The target is the flagellar export chaperone FliS from bacteria, and its sequence is MAIVSPYEQYEMTKILSSSPLERVILLYRRSIGLLERSIEALDSNDLIGFSENIGKACKIIEYLLSVLDTERGGIVAENLAKLYDFSLFTLTSSNISKDREGILRVKNILTGLLESWEEIKRYG

The binder is a 79-residue minibinder, and its starting sequence is SAEAIRQMKRSFLELLYGMLVDRVEEAIRRDGLEYYLSLVTDLGDVKSSSSSNSGVSAATAEELVREFPGEVRRILNAR

In silico complex, binder last:
């Protein structure tokens, strides 16, 4: 493990005490934040930052897709898988073509999904 | 009936947890917390290998992104 600051140690402790639902929400929040950072990087002509943040967001979406159980979740999970697949394709294409609108489209998809998970958290 | 609606809500929540929430928890228990932390913090970089072919159009994705939150709201707010 790399040397971490006291602030980073606090963040890790908070994650360790999170509920399973909160850990899913954090994946979404992180991916959205990474896409925001990629847009900011593109707007300031930082093409390395643009691609790096997109790559990190793709890793999160790949993780979500890899653990998603379409057998158990039926059509609901199948539709979510389609959204993850579309998001990965769109981010990859947008990274190559430097397509700001494609990044924003995926960010909006993830934001809409996040709102649902947060509603589920407030319900229970 | 109120009982039927409550059972529908429980069943839907069980489906959502079983399809994703519990699966993430299982993956963390199986593989350790280190990879999860590398995804959600700046502490570790994970090499990206993302490549995907999508058969889903932008119009279809826009419909699906409205349908999921709509279904969640419909079921959780059912009376």
């Amino acid at each position: 493990m790399a040397i971490v600051s006291p602030y980073e140690q606090y963040e890790m402790t908070k994650i360790l005490s999170s509920s399973p639902l909160e850990r899913v929400i954090l994946l979404y929040r992180r991916s959205i934040g990474l896409l925001e950072r990629s847009i900011e990087a593109l707007d300031s002509n930082d093409l390395i930052g643009f691609s790096e943040n997109i790559g990190k967001a793709c890793k999160i979406i790949e993780y979500l897709l890899s653990v998603l159980d379409t057998e158990r979740g039926g059509i609901v999970a199948e539709n979510l898988a389609k959204l993850y697949d579309f998001s990965l394709f769109t981010l990859t294409s947008s990274n190559i073509s430097k397509d700001r609108e494609g990044i924003l489209r995926v960010k909006n998809i993830l934001t809409g999904l996040l709102e649902s998970w947060e509603e589920i958290k407030r319900y229970g | 009936s109120a009982e039927a609606i409550r059972q529908m809500k429980r069943s839907f929540l069980e489906l959502l947890y079983g399809m994703l929430v519990d699966r993430v928890e299982e993956a963390i228990r199986r593989d350790g917390l280190e990879y999860y932390l590398s995804l959600v913090t700046d502490l570790g970089d994970v090499k990206s290998s993302s490549s995907s072919n999508s058969g889903v159009s932008a119009a279809t994705a826009e419909e699906l992104v409205r349908e999921f939150p709509g279904e969640v709201r419909r079921i959780l707010n059912a009376r």

FliS escorts flagellin before its export. The surface addressed here is almost entirely helical. Its greasy part includes the target's I15, L27, Y63, L64, L68, V76, L83, I109, W117 and I120, and around this lie charged residues such as R23, R30, R37, K56, D69 and E119. The starting binder met it with three helices. Helix 1 set L15, L16, M19 and L20 against the target's hydrophobic surface, while the binder's R23 formed a salt bridge with the target's D69. Helix 2 placed Y36, L37, L39 and V40 near the target's I15, L26 and L27. A loop followed, in which the binder's D42 paired with the target's R30 and R37, and helix 3 ran along the target's L83, I109 and S116. The structures and the binding outcomes described here were all computed from predicted interfaces; none has been measured.

The first variant joined E25D, near the end of helix 1, to V56W, in the loop before helix 3. E25D and V56W: predicted to bring no change in binding, so the working design stayed as it was. E25 had touched the target's P20 and formed a salt bridge with its R23; D25 kept only the proline. W56 held the old contacts with the target's K82 and F86 and added D85. The shorter acid probably fell short of the arginine, at no visible cost.

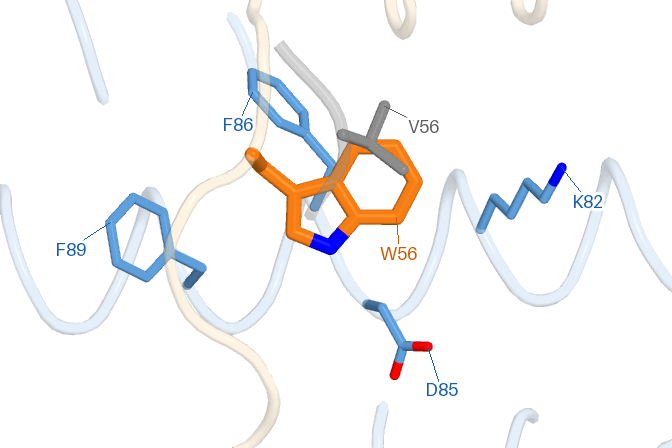
Close-up of V56W beside the target's K82, D85, F86 and F89, with the old side chain in gray, the new one in orange and the target's residues in blue. In every panel, a dashed line is a polar contact in that particular model; the discussion ignores those that don't recur across predictions.

The second variant carried E25H and S57D. By prediction, the pair likely leaves complex formation unaffected, and neither mutation was kept. H25 still lay against the target's P20 but lost the salt bridge with its R23, as expected when an acid is replaced by a side chain that is neutral or weakly basic. At the loop's end, residue 57 only grazed the target's F86, as serine or as aspartate.

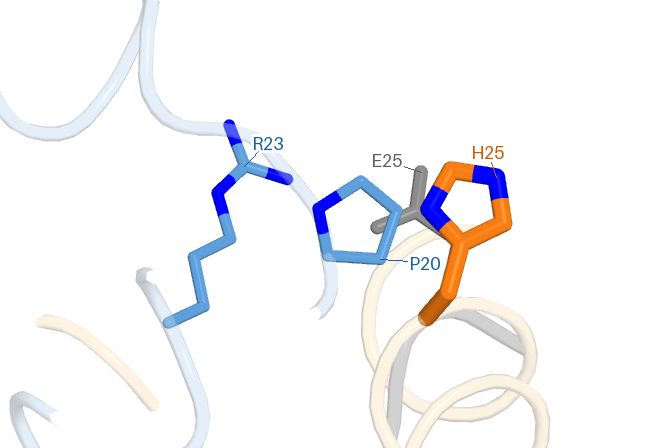
Close-up of E25H beside the target's P20 and R23.

The third variant combined R10E, on helix 1, with V65A, on helix 3. Variant R10E and V65A -> predicted affinity gain, a plain one, and both mutations entered the working design. Residue 10 had no lasting contact with the target before or after. A65, smaller than valine, still touched the target's I109. The contacts do not explain the gain, and nothing separates the two mutations.

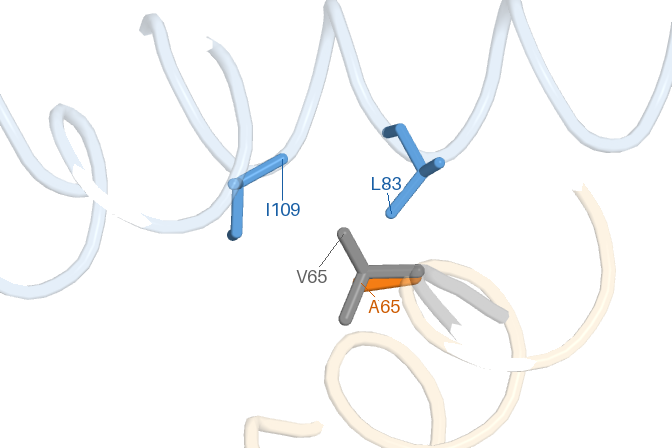
Close-up of V65A beside the target's L83 and I109.

The fourth variant made four changes: R23M on helix 1, Y35W and Y36M on helix 2, and L43F in the following loop. There is reason to expect that together they make binding to the target much weaker, and the working design was retained. M23 kept the target's V67 but lost the salt bridge with D69. Y36 had covered the target's I15, R23 and L27, with a hydrogen bond from its side chain to the backbone of R23; M36 merely brushed R23 and L27. W35 stayed on the target's Y63, and F43 added Y7 to E8. The loss may reflect the missing charge and hydroxyl, though the four changes were never separated.

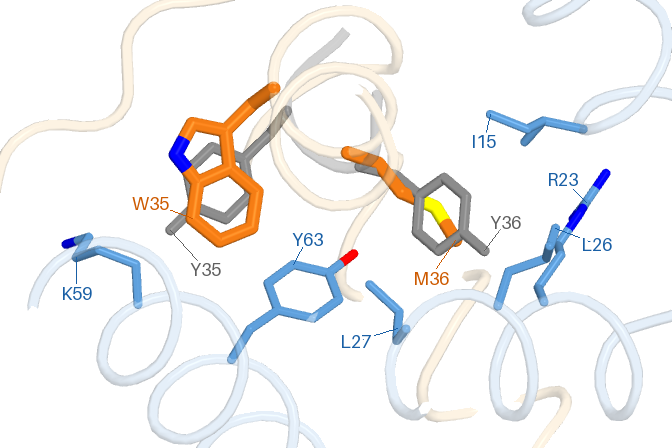
Close-up of Y36M and Y35W beside the target's I15, R23, L26, L27, K59 and Y63.

The fifth variant paired L39Y, on helix 2, with L76Y, near the end of helix 3. It probably binds less strongly, according to the prediction, and the working design did not change. L39 had rested on the target's L27, K59, I60 and Y63, its backbone hydrogen-bonded to R30; Y39 lost both L27 and that bond. Y76 gave up the target's E119 and reached G124, keeping I120 and Y123. A bulkier, more polar ring may suit the greasy spot at 39 poorly, but either mutation could be to blame.

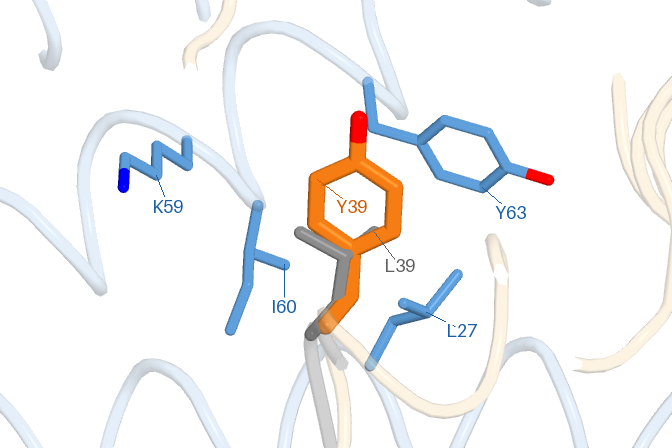
Close-up of L39Y beside the target's L27, K59, I60 and Y63.

The sixth variant held K47E, in the loop, and R73Y, on helix 3. K47E and R73Y: no change in binding was predicted, and neither was adopted. Residue 47 skimmed the target's K59 in both forms, and residue 73 did the same with E119. Side chains so loosely engaged probably have little to lose.

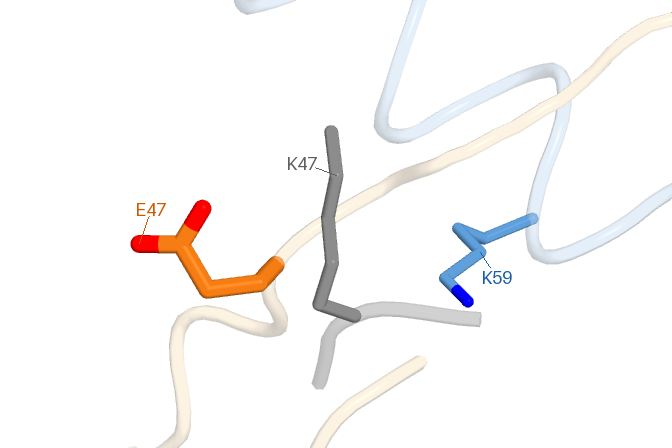
Close-up of K47E beside the target's K59.

The seventh variant replaced two leucines of helix 2, as L33I and L37I. The pair likely leaves complex formation unaffected, again by prediction, and the leucines stayed. I33 remained on the target's L16, and I37 on M12 and I15. Isoleucine matches leucine in size and greasiness, which probably accounts for the tie.

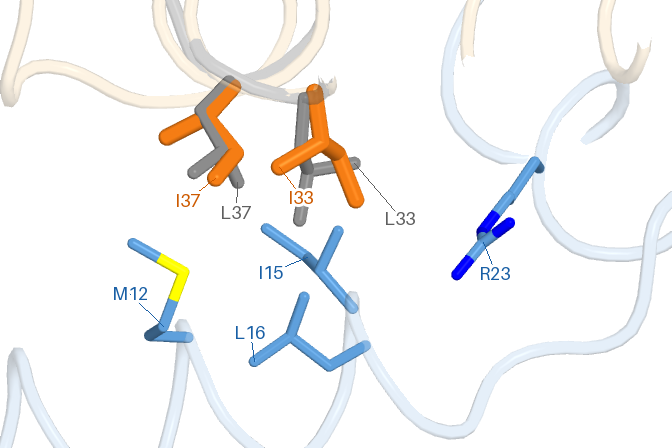
Close-up of L37I and L33I beside the target's M12, I15, L16 and R23.

The eighth variant, also on helix 2, carried Y35L and V40A. Variant Y35L and V40A -> predicted affinity parity, and the working design stood. L35 still covered the target's Y63, as the tyrosine had. A40 kept L26 but let go of L27, as a shorter side chain might. Nonpolar contact at 35 evidently did not require an aromatic ring in the model.

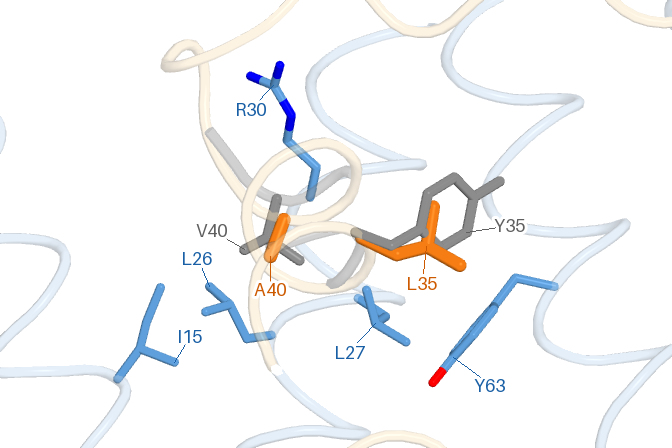
Close-up of V40A and Y35L beside the target's I15, L26, L27, R30 and Y63.

The ninth variant joined V24I, on helix 1, to V56G, in the loop. There is reason to expect that this makes binding to the target neither stronger nor weaker, and the working design was left alone. I24 kept the target's V24 and Y63 and, being larger, also reached V67. G56 lost the contact with K82 and only grazed F86. Any benefit from the first may have been offset by the second, or neither may matter much.

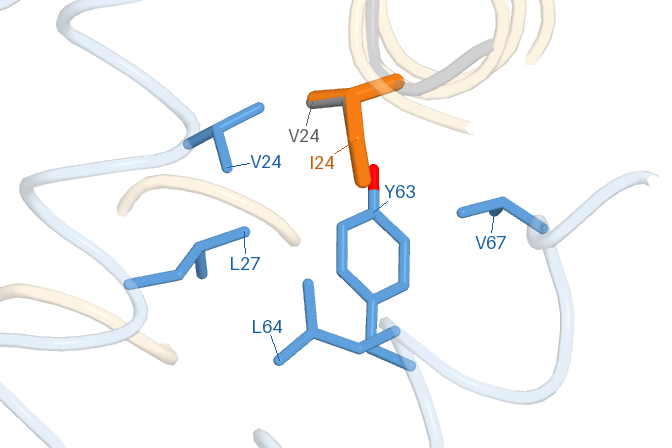
Close-up of V24I beside the target's V24, L27, Y63, L64 and V67.

The tenth variant changed two loop residues, T41S and S52A. It probably binds as strongly as the working design, on the computed evidence, and was not taken forward. The backbone hydrogen bond from residue 41 to the target's R30 disappeared. A52, with no hydroxyl, lost the hydrogen bond to D85 but stayed on L88. These polar contacts were probably worth little here.

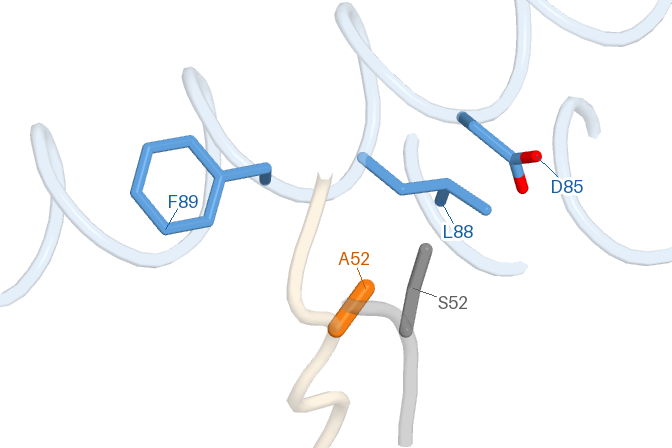
Close-up of S52A beside the target's D85, L88 and F89.

The eleventh variant made four changes: K9H, L15I and V24A on helix 1, and L33K on helix 2. K9H, L15I, V24A and L33K: predicted to be a far worse binder, so all four were dropped. H9 formed a hydrogen bond with the target's Y123. I15 kept G73 but lost V76, A24 only skimmed V24, Y63 and V67, and K33 still lay on L16. Thinner greasy contact, together with a charge placed against a leucine, may explain the drop, but the share of each mutation is unknown.

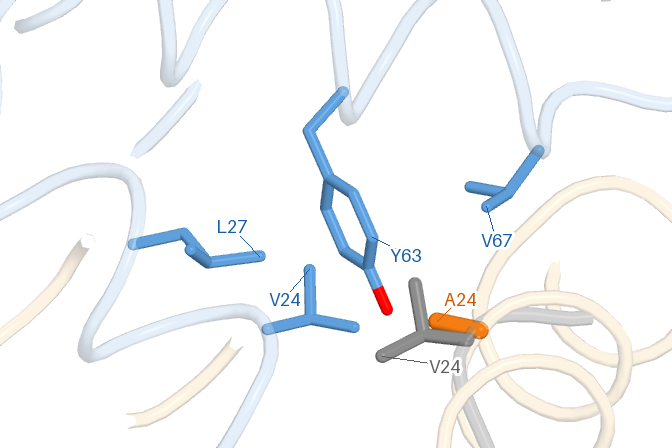
Close-up of V24A beside the target's V24, L27, Y63 and V67.

The twelfth variant put two acids in the loop, L43E and K47E. By prediction, the pair likely favors complex formation, plainly so, and both mutations joined the working design. L43 had touched the target's E8, and E43 now sat near that same negative charge, which should not help. E47 grazed K59 as the lysine had. The contacts leave the gain unexplained. K47E had made no difference beside R73Y, which points loosely toward L43E.

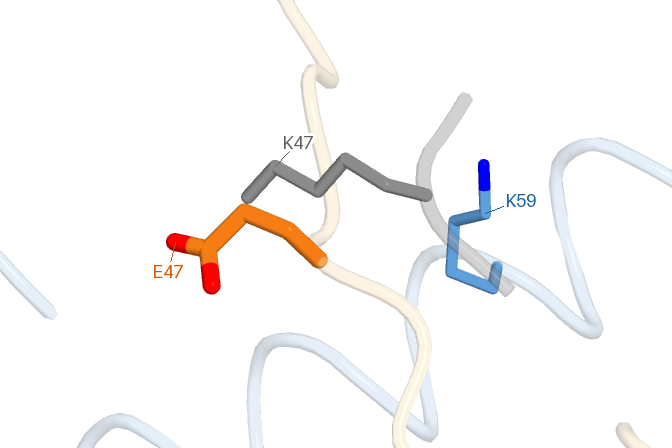
Close-up of K47E beside the target's K59.

The thirteenth variant contained V21I, on helix 1, and S54L, in the loop. Variant V21I and S54L -> predicted affinity parity, and the working design was unchanged. I21 held the same four target residues as valine: P20, L21, V24 and W117. L54 lost D85 and F89 and found no lasting partner. One greasy branched side chain probably replaces the other easily at 21.

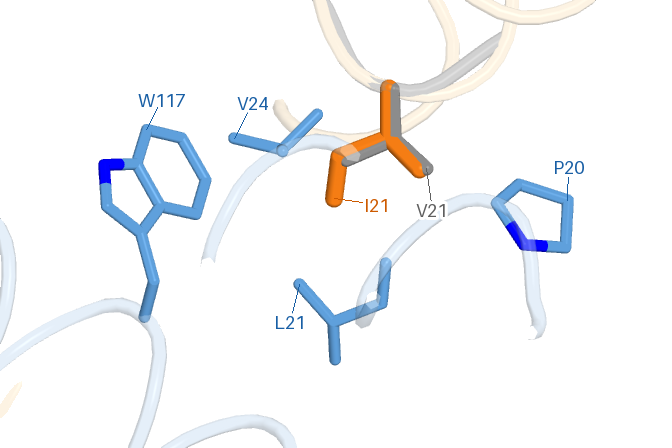
Close-up of V21I beside the target's P20, L21, V24 and W117.

The fourteenth variant brought together L13W on helix 1, Y36A and L39A on helix 2, and S54N in the loop. There is reason to expect that it makes binding to the target much weaker, and none of the four was kept. W13 held I120 and Y123, and N54 formed a hydrogen bond with D85. A36, however, lost I15, R23 and L27 and touched only Y63, while A39 merely brushed R30. Two large side chains cut down to methyl groups probably left greasy target surface uncovered.

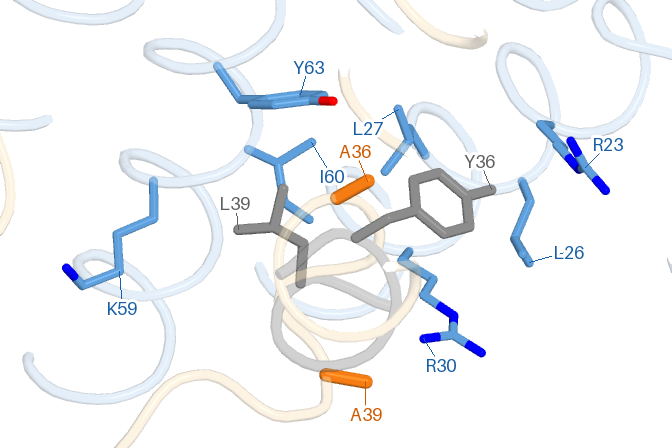
Close-up of L39A and Y36A beside the target's R23, L26, L27, R30, K59, I60 and Y63.

The fifteenth variant paired L15K, on helix 1, with L64M, on helix 3. It probably binds less strongly, as modelled, and the working design persisted. K15 still lay along the target's G73 and V76, and M64 kept N79, K82 and L83. With the contacts intact, the likelier cause is a charged lysine against a greasy patch, since methionine resembles leucine; the two were not tested apart.

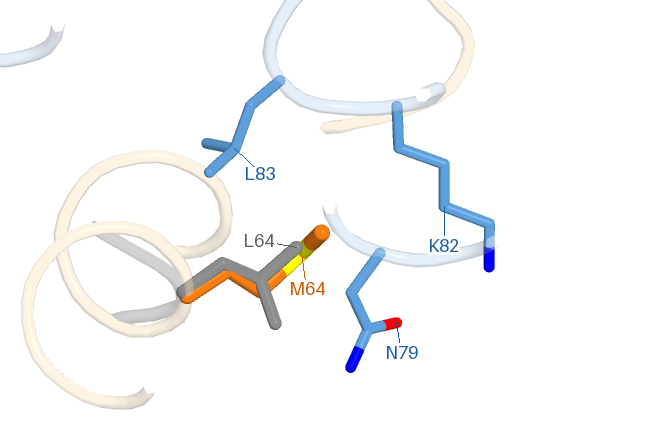
Close-up of L64M beside the target's N79, K82 and L83.

The sixteenth variant spread four changes over the binder: V40W on helix 2, D42N and S57I in the loop, and F68M on helix 3. V40W, D42N, S57I and F68M: a far worse binder by prediction, and the working design carried on without them. W40 gained I15 and R30 but lost L27. N42 exchanged the salt bridges with R30 and R37 for a hydrogen bond to R30 and a backbone one to K56. I57 grazed D85, and M68 gave up L113 and S116. The lost charge at 42 and lost ring at 68 may both have contributed.

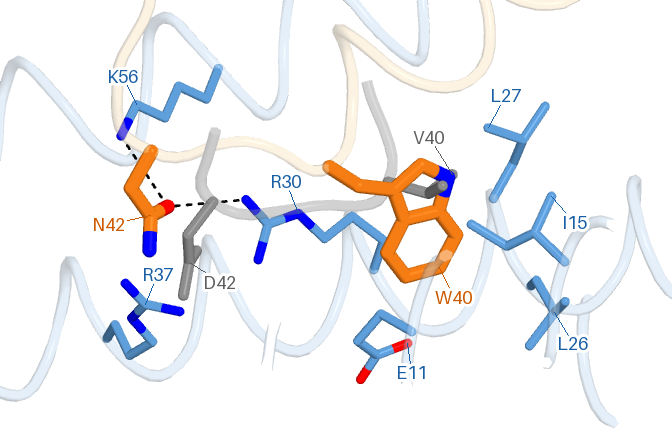
Close-up of V40W and D42N beside the target's E11, I15, L26, L27, R30, R37 and K56.

The seventeenth variant also made four changes: Y35R on helix 2, V46G and S52A in the loop, and P69V on helix 3. Together they likely favor complex formation, by a plain predicted margin, and all four entered the working design. R35 stayed on the target's Y63, V69 stayed on G112, and A52 settled on L88. G46 lost its hold on K59, while the binder's D45 gained a salt bridge to that lysine and its E62 one to R105. Those added charge pairs may help, though no single mutation can be credited.

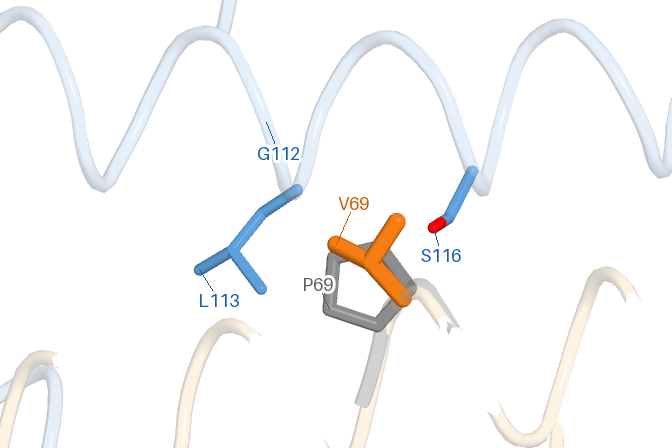
Close-up of P69V beside the target's G112, L113 and S116.

The eighteenth variant restored two loop residues, G46V and A52S. Variant G46V and A52S -> predicted affinity parity, so the glycine and alanine remained. V46 lay against the target's E52 and K56, while the salt bridge between the binder's D45 and K59 vanished. S52 regained a hydrogen bond, to the backbone of D85, and touched L88 and F89. Contacts gained and lost may simply have balanced.

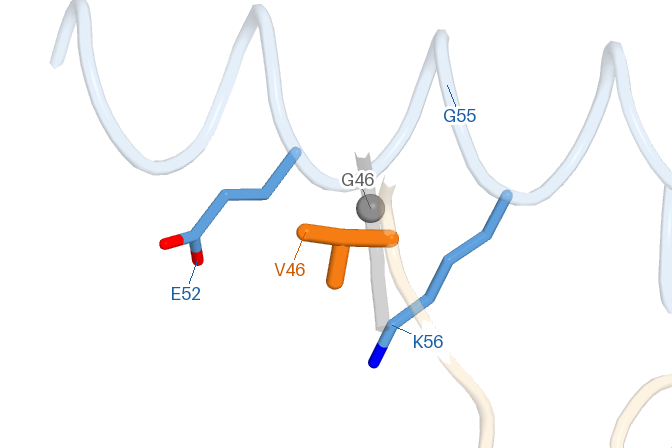
Close-up of G46V beside the target's E52, G55 and K56.

The best design overall was therefore the one set by the seventeenth variant, predicted to be far better than the start. It carries R10E, Y35R, L43E, V46G, K47E, S52A, V65A and P69V, and its sequence is SAEAIRQMKESFLELLYGMLVDRVEEAIRRDGLERYLSLVTDEGDGESSSSANSGVSAATAEELAREFVGEVRRILNAR

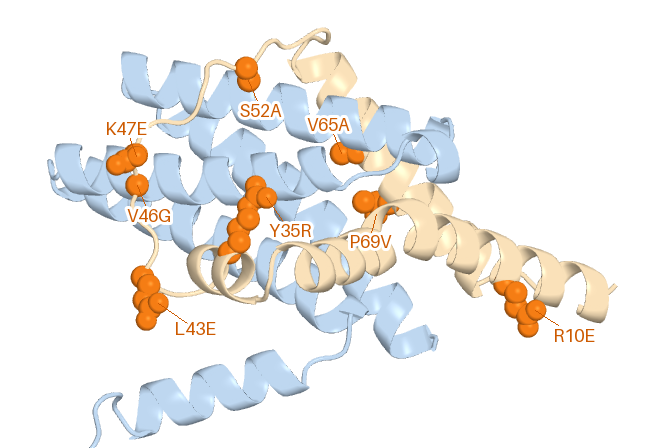
The whole final complex, with the target in pale blue, the binder in pale orange and the side chains that differ from the start as orange spheres.

What the predictions favor for this target is a binder with a greasy core and a few well-placed charges. On helix 1, L15 faces the target's G73 and V76 and seems to want to stay leucine: sets containing isoleucine or lysine there both fell. Positions 21 and 24 accept valine or isoleucine, whereas alanine at 24 appeared only in a failing set. On helix 2, positions 33 and 37 take either leucine or isoleucine, but a lysine at 33 came with a large loss. Y36 and L39 look most demanding. Every set that replaced either one did worse, which favors a large side chain able to hydrogen-bond at 36 and a compact, greasy one at 39. On helix 3, F68 probably matters for its aromatic bulk, though methionine was tried there only in company.

Among the charges, R23 opposite the target's D69 and D42 opposite its R30 and R37 are worth keeping, since the sets that neutralized them fell far, with other changes present. The salt bridge from E25 to the target's R23 seems dispensable. Position 35 is forgiving, with tyrosine, leucine and arginine all tolerated against Y63. So are the loop positions 46, 52 and 56, where small side chains cost nothing visible. Acids at 43 and 47, alanine at 65 and valine at 69 came with gains, but always in company. The things to avoid are charge against the greasy patches, alanine in place of large buried side chains, and the loss of acids or bases that already face an opposite charge.